# Tuning a minibinder against a polyketide cyclase

Target, a polyketide cyclase from Pseudonocardia: MELTVPVDVNVPADVLWEVVSDLEGQSDWMLGTTVEITAGDGRSVGTELRAVTGVGPLGVADTMRVTEWTEPPAGATGERRIVVTHTGTVIRGDGVFVVVELGPARSRFLWTELLDLPLGALGRFGWPLVRPAFRAGVAHSLRGMAERTEDRYRSGR

Starting minibinder: SRELLVRILRLQIRVLSDEVADLQENPDEPNAADDIAVLRAFIAIAKRSEADAAGGRPLSPFDAAIVLFISLAFGVGSERDVEPN

A model of the two together, with the target as the first chain:
């Protein structure tokens, strides 16, 4: 199952990348999610993460490992991509962060989840109900991130 | 508390309604029509649940289950997510 949510941000791609590649900083803009680095330097393959999403005692802990990290040298153009692979027993699949340059002060973040739904038929038939609500929450979070990033960029220039 | 529930429901209505608007502006998104229909059903339930909560009435078991389902799908679990700006 795949879900990709894009957001366009009126900042240069390297500015947007700095925001989204700060993996613990996701806690600041992602609805209901806290991310903690549990091993490694937080910026390379082999980094391990724990994310907790949810409502009080119903929170779901999810563990992940960075399996790809690609970025251009400072000041250069090039591919900006992070892949995290879920390492827990409940959630499986990959998360993919991509930043695309659209212009000198315009860029796009692509938030992708490639989920292995373990519930079989229940996962397959339940997904049409979960997907629109889940997508709505992610889109809201990405808009908030985009607005804060744009405000910071304009204020700090 | 009842005040927190009303704030959560207002957030649900806002987030779901914004998604409907986005899908209407991006008709090439896969499953857009089906997604809009589901979102509108969730919005209707959230709106009547807000009215019930604001009026001091308990939510029906069905409405409570749907409201909980929406919150879990969003990942909303704390006052931080619904604090006034």
């Amino acid at each position: 199952m795949e879900l990709t949510v894009p957001v366009d941000v009126n900042v240069p791609a390297d500015v947007l990348w700095e925001v989204v590649s700060d993996l613990e900083g996701q806690s600041d803009w992602m609805l209901g999610t806290t991310v903690e680095i549990t091993a490694g330097d937080g910026r390379s393959v082999g980094t391990e993460l724990r994310a907790v999403t949810g409502v009080g005692p119903l929170g779901v802990a999810d563990t992940m490992r960075v399996t790809e990290w690609t970025e251009p040298p400072a000041g250069a153009t090039g591919e900006r991509r992070i892949v995290v692979t879920h390492t827990g027993t409940v959630i499986r699949g990959d998360g993919v962060f991509v930043v695309v340059e659209l212009g000198p002060a315009r860029s796009r973040f692509l938030w992708t989840e490639l989920l292995d739904l373990p519930l079989g038929a229940l996962g397959r038939f339940g997904w049409p109900l979960v997907r629109p609500a889940f997508r709505a929450g992610v889109a809201h979070s990405l808009r908030g991130m985009a607005e804060r990033t744009e405000d910071r960029y304009r204020s700090g220039r | 508390s009842r005040e927190l529930l009303v704030r959560i429901l207002r957030l649900q209505i806002r987030v779901l309604s914004d998604e409907v608007a986005d899908l209407q502006e991006n008709p090439d998104e896969p499953n857009a029509a089906d997604d809009i229909a589901v979102l509108r059903a969730f919005i209707a339930i959230a709106k009547r649940s807000e009215a019930d909560a604001a009026g001091g009435r308990p939510l029906s078991p069905f409405d409570a289950a749907i409201v909980l389902f929406i919150s879990l799908a969003f990942g909303v679990g704390s006052e931080r997510d619904v604090e006034p700006n």

The site centers on a helical stretch of the target, where nonpolar Leu129, Val130, Pro132, Ala133 and Ala136 lie beside Arg131, Arg135, His140 and Arg143. The target's Ser27 to Gly32 segment and strand residue Val55 extend this surface.

All structures and effects on binding here are computed, not measured. Each trial mutates the best design so far, called the incumbent.

## 1. E19M and R80F

This binder is predicted to bind far more weakly than the incumbent. Binder Glu19 had formed a salt bridge with target Arg135, and binder Arg80 a hydrogen bond to the target's Ser27 backbone. Neither nonpolar replacement can do the same, though the variant cannot be placed reliably. The starting design stays.

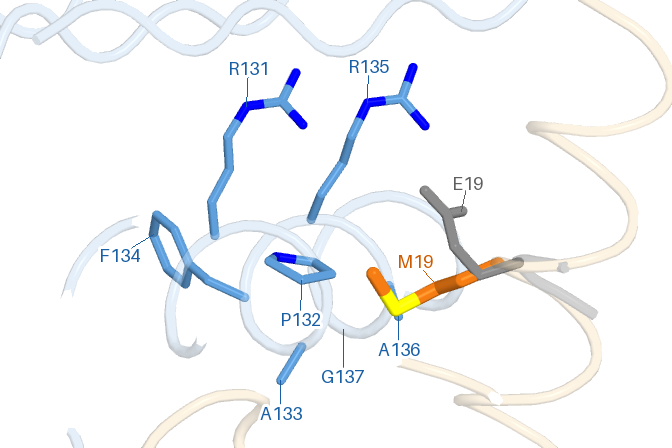
E19M overlaid on the earlier pose, with the old side chain gray, the new one orange and target residues, including Arg135 and Ala136, blue. In every panel, a dashed line is a polar contact in that particular model; a bond that most other predictions lack is treated as absent in the text.

## 2. P84R

Relative to the incumbent, P84R is predicted to favor complex formation. In binder helix 4, Pro84 had no lasting target contact. Arginine hydrogen-bonds to the backbone of target Ser27 and Asp28, while binder Asn85 gains a hydrogen bond to target His140. Simply removing proline, which fits helices poorly, may be what helps. P84R is kept.

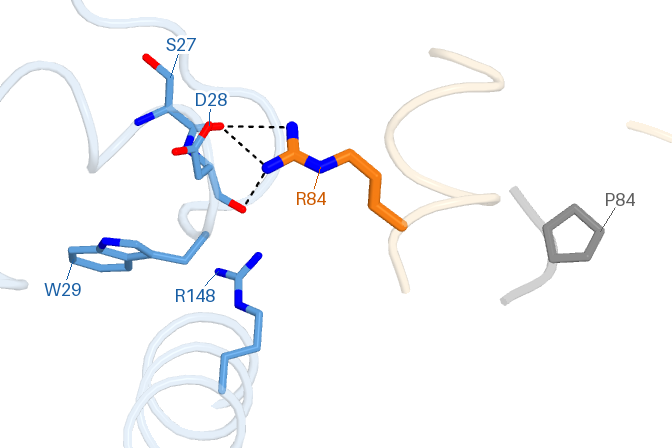
P84R near target Ser27 and Asp28, with the old binder overlaid on the new pose.

## 3. L11Y and E29D

Introduced into the incumbent, this pair produces a computed loss in binding. In binder helix 1, Leu11 only grazed target His140, whereas tyrosine hydrogen-bonds to it and lies against target Leu31. Binder loop residue Asp29 keeps the salt bridge to target Arg135 and adds one to Arg131. These richer contacts do not explain the loss, and the pair is dropped.

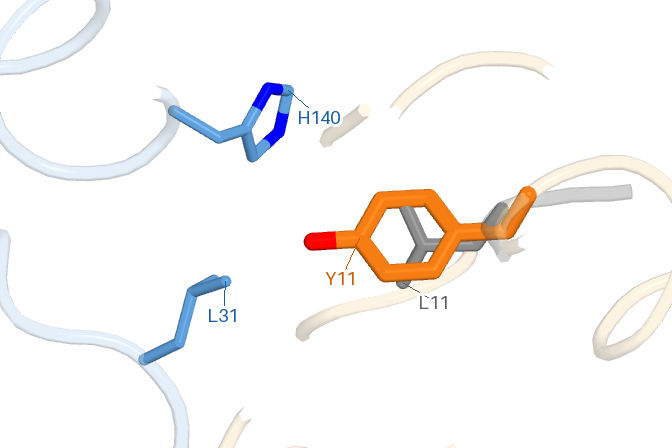
L11Y beside target Leu31 and His140.

## 4. L23M and A73S

This variant is expected to bind about as avidly as the incumbent. In binder helix 1, Met23 gives up a marginal contact with target Arg135. In helix 3, Ser73 rests against target Ala133 as alanine did, probably because it is nearly as small. Neither is retained.

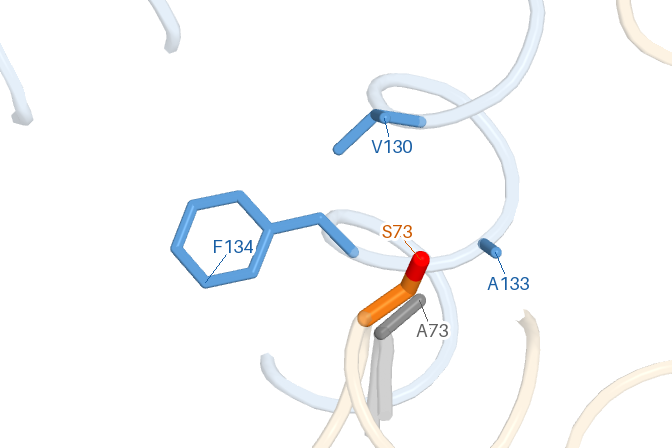
A73S with target Val130, Ala133 and Phe134.

## 5. D18S and D35I

Should these mutations be adopted, the target is predicted to be held far more weakly. Binder Asp18 only brushed target Arg143, but Asp35, in binder helix 2, paired with target Arg131 and lay against Pro132. Losing that charge is a plausible cause, although the mutations are not separated and no reliable pose emerges. Both are dropped.

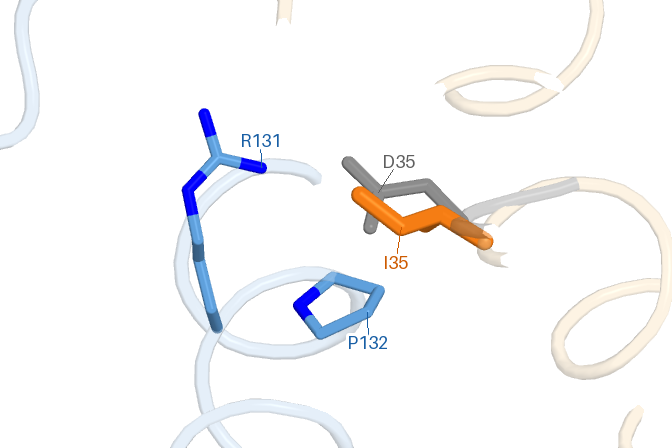
D35I overlaid on the earlier pose, near target Arg131 and Pro132.

## 6. V38T

With V38T, the modelled binder binds about as strongly as the incumbent. Threonine shares valine's branched shape and preserves helix 2's contacts with target Leu129 and Pro132, which may explain the tolerance. Binder Ser71 also meets target Val55. Valine stays.

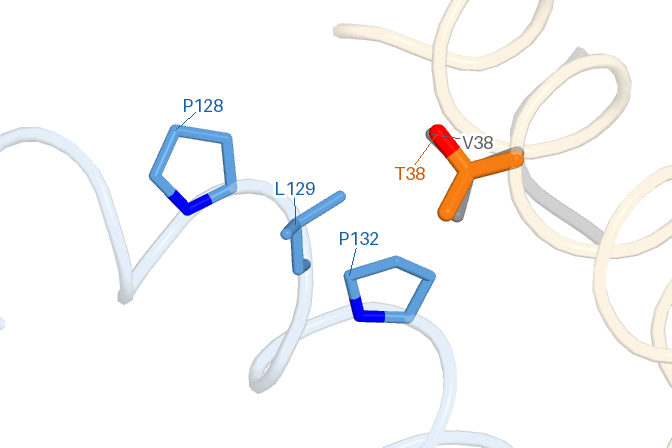
V38T against target Pro128, Leu129 and Pro132.

## 7. R84F

R84F seems to leave predicted complex formation essentially unaffected. The hydrogen bonds to target Ser27 and Asp28 disappear, phenylalanine finds no stable partner, and the pose shifts. This suggests that the earlier gain owed more to losing proline than to arginine's bonds. The binder keeps Arg84.

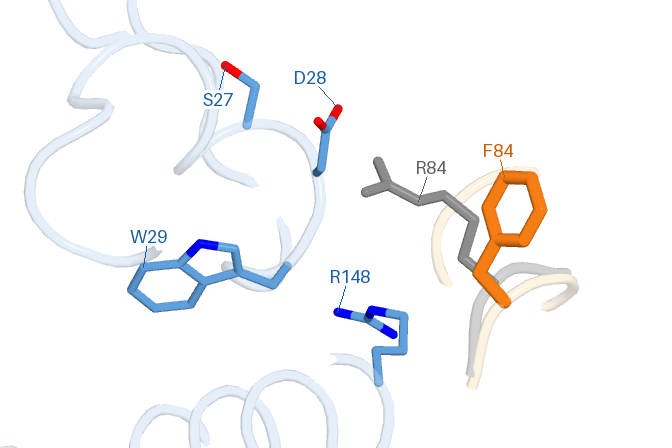
R84F near target Ser27, Asp28 and Trp29.

## 8. E19D and D22Y

Together, these helix 1 mutations produce a computed gain in binding. The binder's shorter Asp19 retains the salt bridge to target Arg135 and the contact with Ala136. Binder Tyr22 trades aspartate's salt bridge with target Arg135 for a glancing contact with Pro6, and binder Asn31 now meets target Arg131. Neither mutation can be credited alone, and both are carried forward.

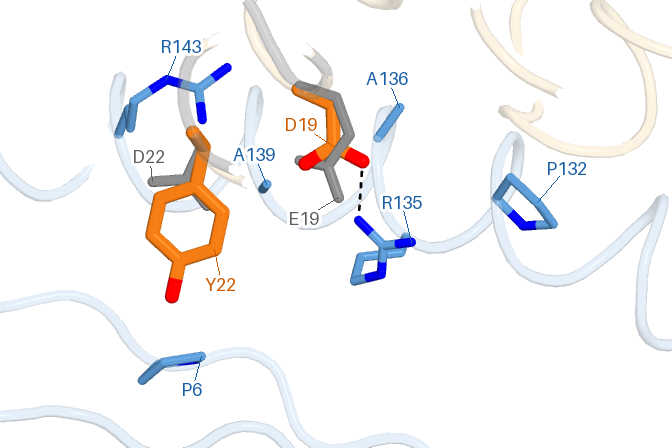
E19D and D22Y with target Pro6, Arg135, Ala136 and Arg143.

## 9. F69V

The binder with F69V is expected to bind less avidly than the incumbent. From binder helix 3, Phe69 covered target Leu129 and Val130, while valine scarcely reaches Val130. New contacts from binder Phe42 and Ala73 apparently cannot make up for the ring's broad nonpolar surface, and binder Asn31 leaves target Arg131. Phenylalanine stays.

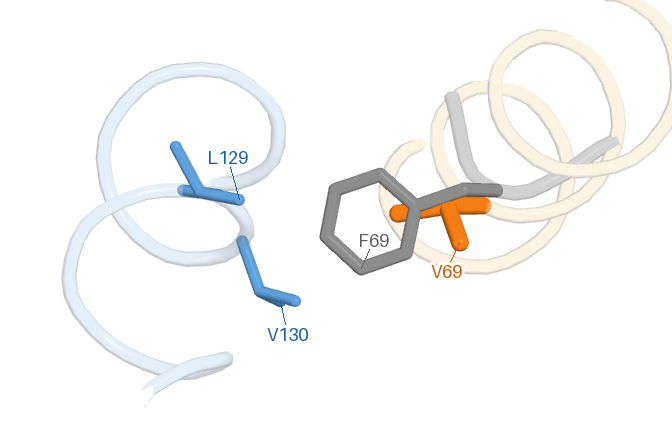
F69V facing target Leu129 and Val130.

## 10. L23Y and R84E

Should this pair be adopted, the predicted hold on the target will be far weaker. The binder takes a different pose: position 23 swaps packing against target Arg135 for a hydrogen bond to Arg143, and position 84 loses its bond to target Ser27. Repulsion between the new glutamate and target Asp28 is possible, but the bulky tyrosine could also be responsible. Both are discarded.

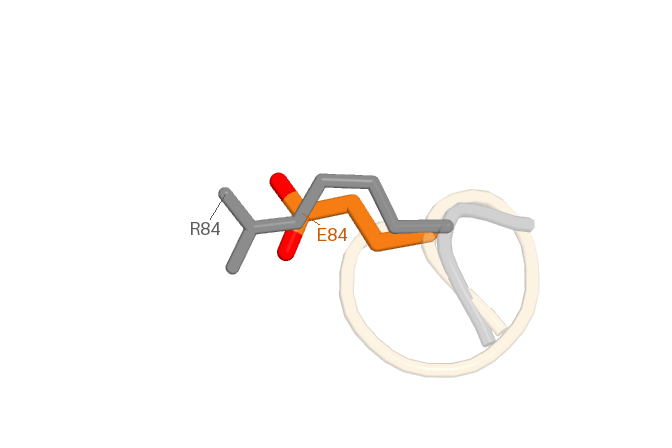
R84E, with the old binder overlaid on the new pose and no target residue close enough to draw.

## 11. F74T

This binder is predicted to bind more strongly than the incumbent. At the end of binder helix 3, Phe74 touched target Ala133 and Gly137; threonine keeps only Ala133. Binder Leu16 and Phe42 now also reach that alanine, and binder Ser71 meets target Val55. A smaller side chain may let its neighbors settle against the target helix. F74T joins the incumbent.

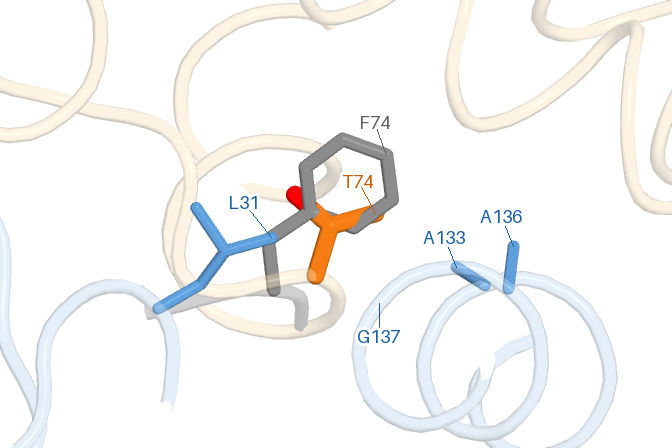
F74T among target Leu31, Ala133, Ala136 and Gly137.

## 12. V15D

Relative to the incumbent, V15D strongly disfavors modelled complex formation. Val15, in binder helix 1, sat against target Ala136 and His140, and the variant has no trustworthy pose. Burying a charge in this packed spot probably costs too much, since aspartate must shed its water. Valine stays.

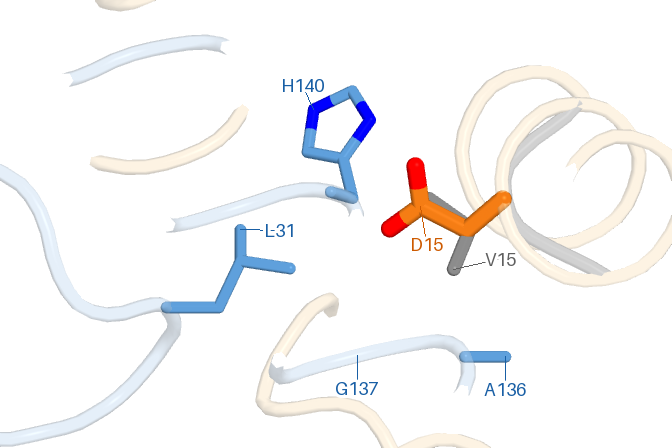
V15D overlaid on the earlier pose, near target Ala136 and His140.

## 13. D34E

Introduced into the incumbent, D34E produces no clear change in computed binding. Neither acid makes a lasting target contact from this helix 2 position. Binder Arg80 loses its hydrogen bond to target Ser27 at no evident cost. The incumbent stands.

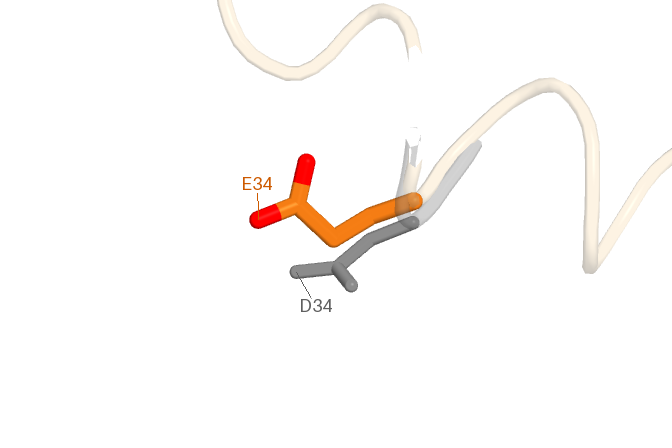
D34E, with no target residue close enough to draw.

## 14. V38T

On the updated incumbent, V38T is expected to give about equally avid binding. Threonine again rests against target Leu129 and Pro132. Binder Phe42 gains contact with target Leu129, while binder Arg84 stops packing against target Asp28. Shape seems to matter more here than a hydroxyl does, and valine remains.

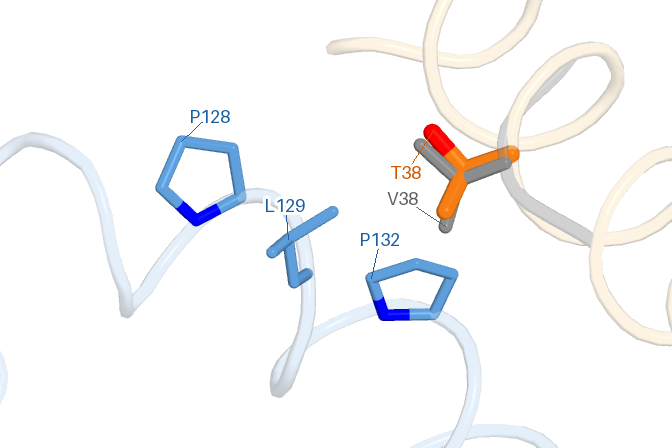
V38T beside target Pro128, Leu129 and Pro132.

## 15. L72V

Should L72V be adopted, the target is predicted to be held about as tightly. Leu72, in binder helix 3, leaned on target Val55; the shorter valine only skims Val55 and Leu58. Close packing here appears dispensable. Leucine stays.

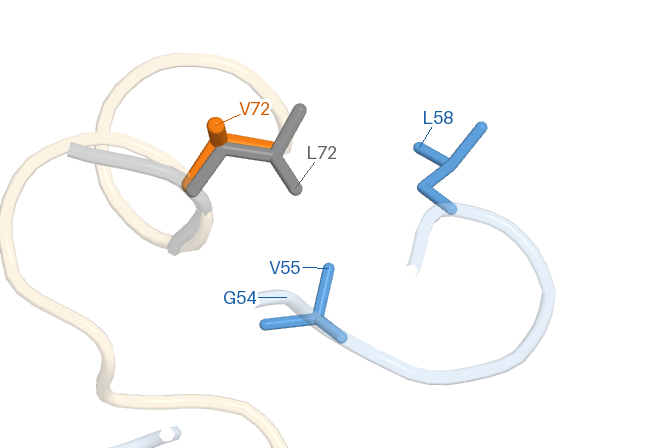
L72V near target Gly54, Val55 and Leu58.

## 16. F69D and T74S

With this pair, the modelled binder binds far more weakly than the incumbent. Aspartate puts a charge where binder Phe69 covered target Leu129 and Val130, and serine removes a methyl group beside target Ala133. Trial 9 makes F69D the likelier cause, but the pose is too uncertain to inspect and T74S is not tested alone. Neither is kept.

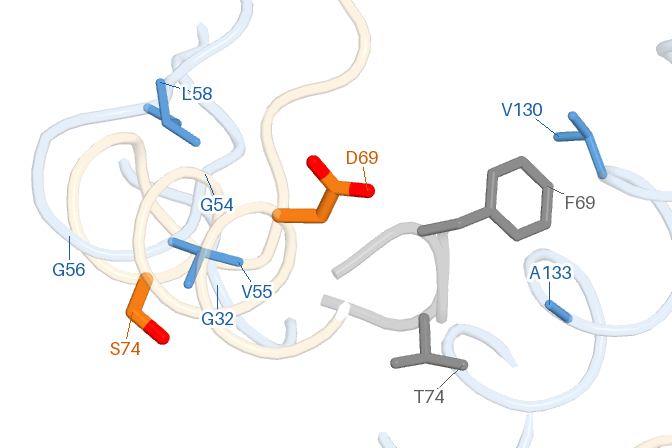
F69D and T74S overlaid on the earlier pose, near target Val55, Val130 and Ala133.

## 17. R80M

R80M seems to leave predicted complex formation about the same. In binder helix 4, methionine loses arginine's hydrogen bond to the target's Ser27 backbone and finds no substitute. That bond appears to contribute little, hinting that E19M drove the loss in trial 1, although phenylalanine at position 80 may behave differently. Arginine stays.

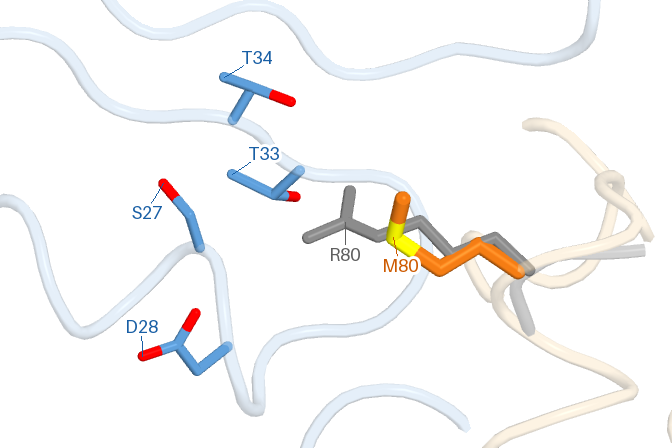
R80M near target Ser27, Asp28, Thr33 and Thr34.

## 18. V15Q and R84H

Introduced together, these mutations produce a large computed loss in binding. Binder Val15 had packed against target Ala136 and His140, and binder Arg84 had bonded to target Ser27 and Asp28. The variant cannot be placed reliably. Because position 84 tolerates phenylalanine while position 15 rejects aspartate, the polar glutamine is the stronger suspect. Both are dropped.

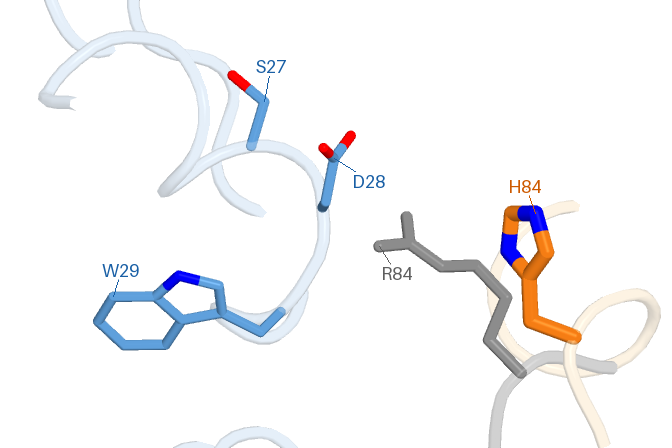
R84H overlaid on the earlier pose, near target Ser27, Asp28 and Trp29.

## The resulting design

The best design carries E19D, D22Y, F74T and P84R. It has a confidently modelled interface and is predicted to bind far more strongly than the start.

Its sequence: SRELLVRILRLQIRVLSDDVAYLQENPDEPNAADDIAVLRAFIAIAKRSEADAAGGRPLSPFDAAIVLFISLATGVGSERDVERN

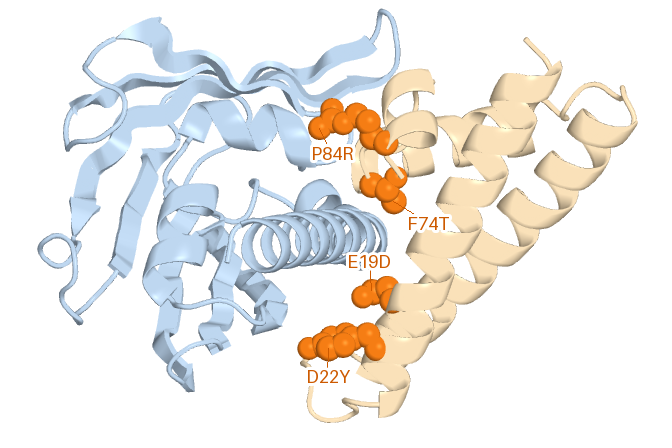
The final complex, with the target pale blue, the binder pale orange and side chains that differ from the start as orange spheres.

## What this target wants

The predictions favor nonpolar packing along the target helix: valine at binder position 15 against target Ala136 and His140, and a large hydrophobic side chain at 69 over target Leu129 and Val130. At binder position 74, beside target Ala133, compact threonine is preferred to phenylalanine.

They also appear to favor acids at binder positions 19 and 35, facing target Arg135 and Arg131, although that evidence comes from paired mutations. Binder positions 34, 38, 72, 73 and 80 tolerate modest changes.

Avoid charge, and probably other polar groups, at binder position 15, as well as a small side chain at 69 and proline at 84. Be wary of nonpolar replacements for the acids at 19 and 35, and of glutamate at 84.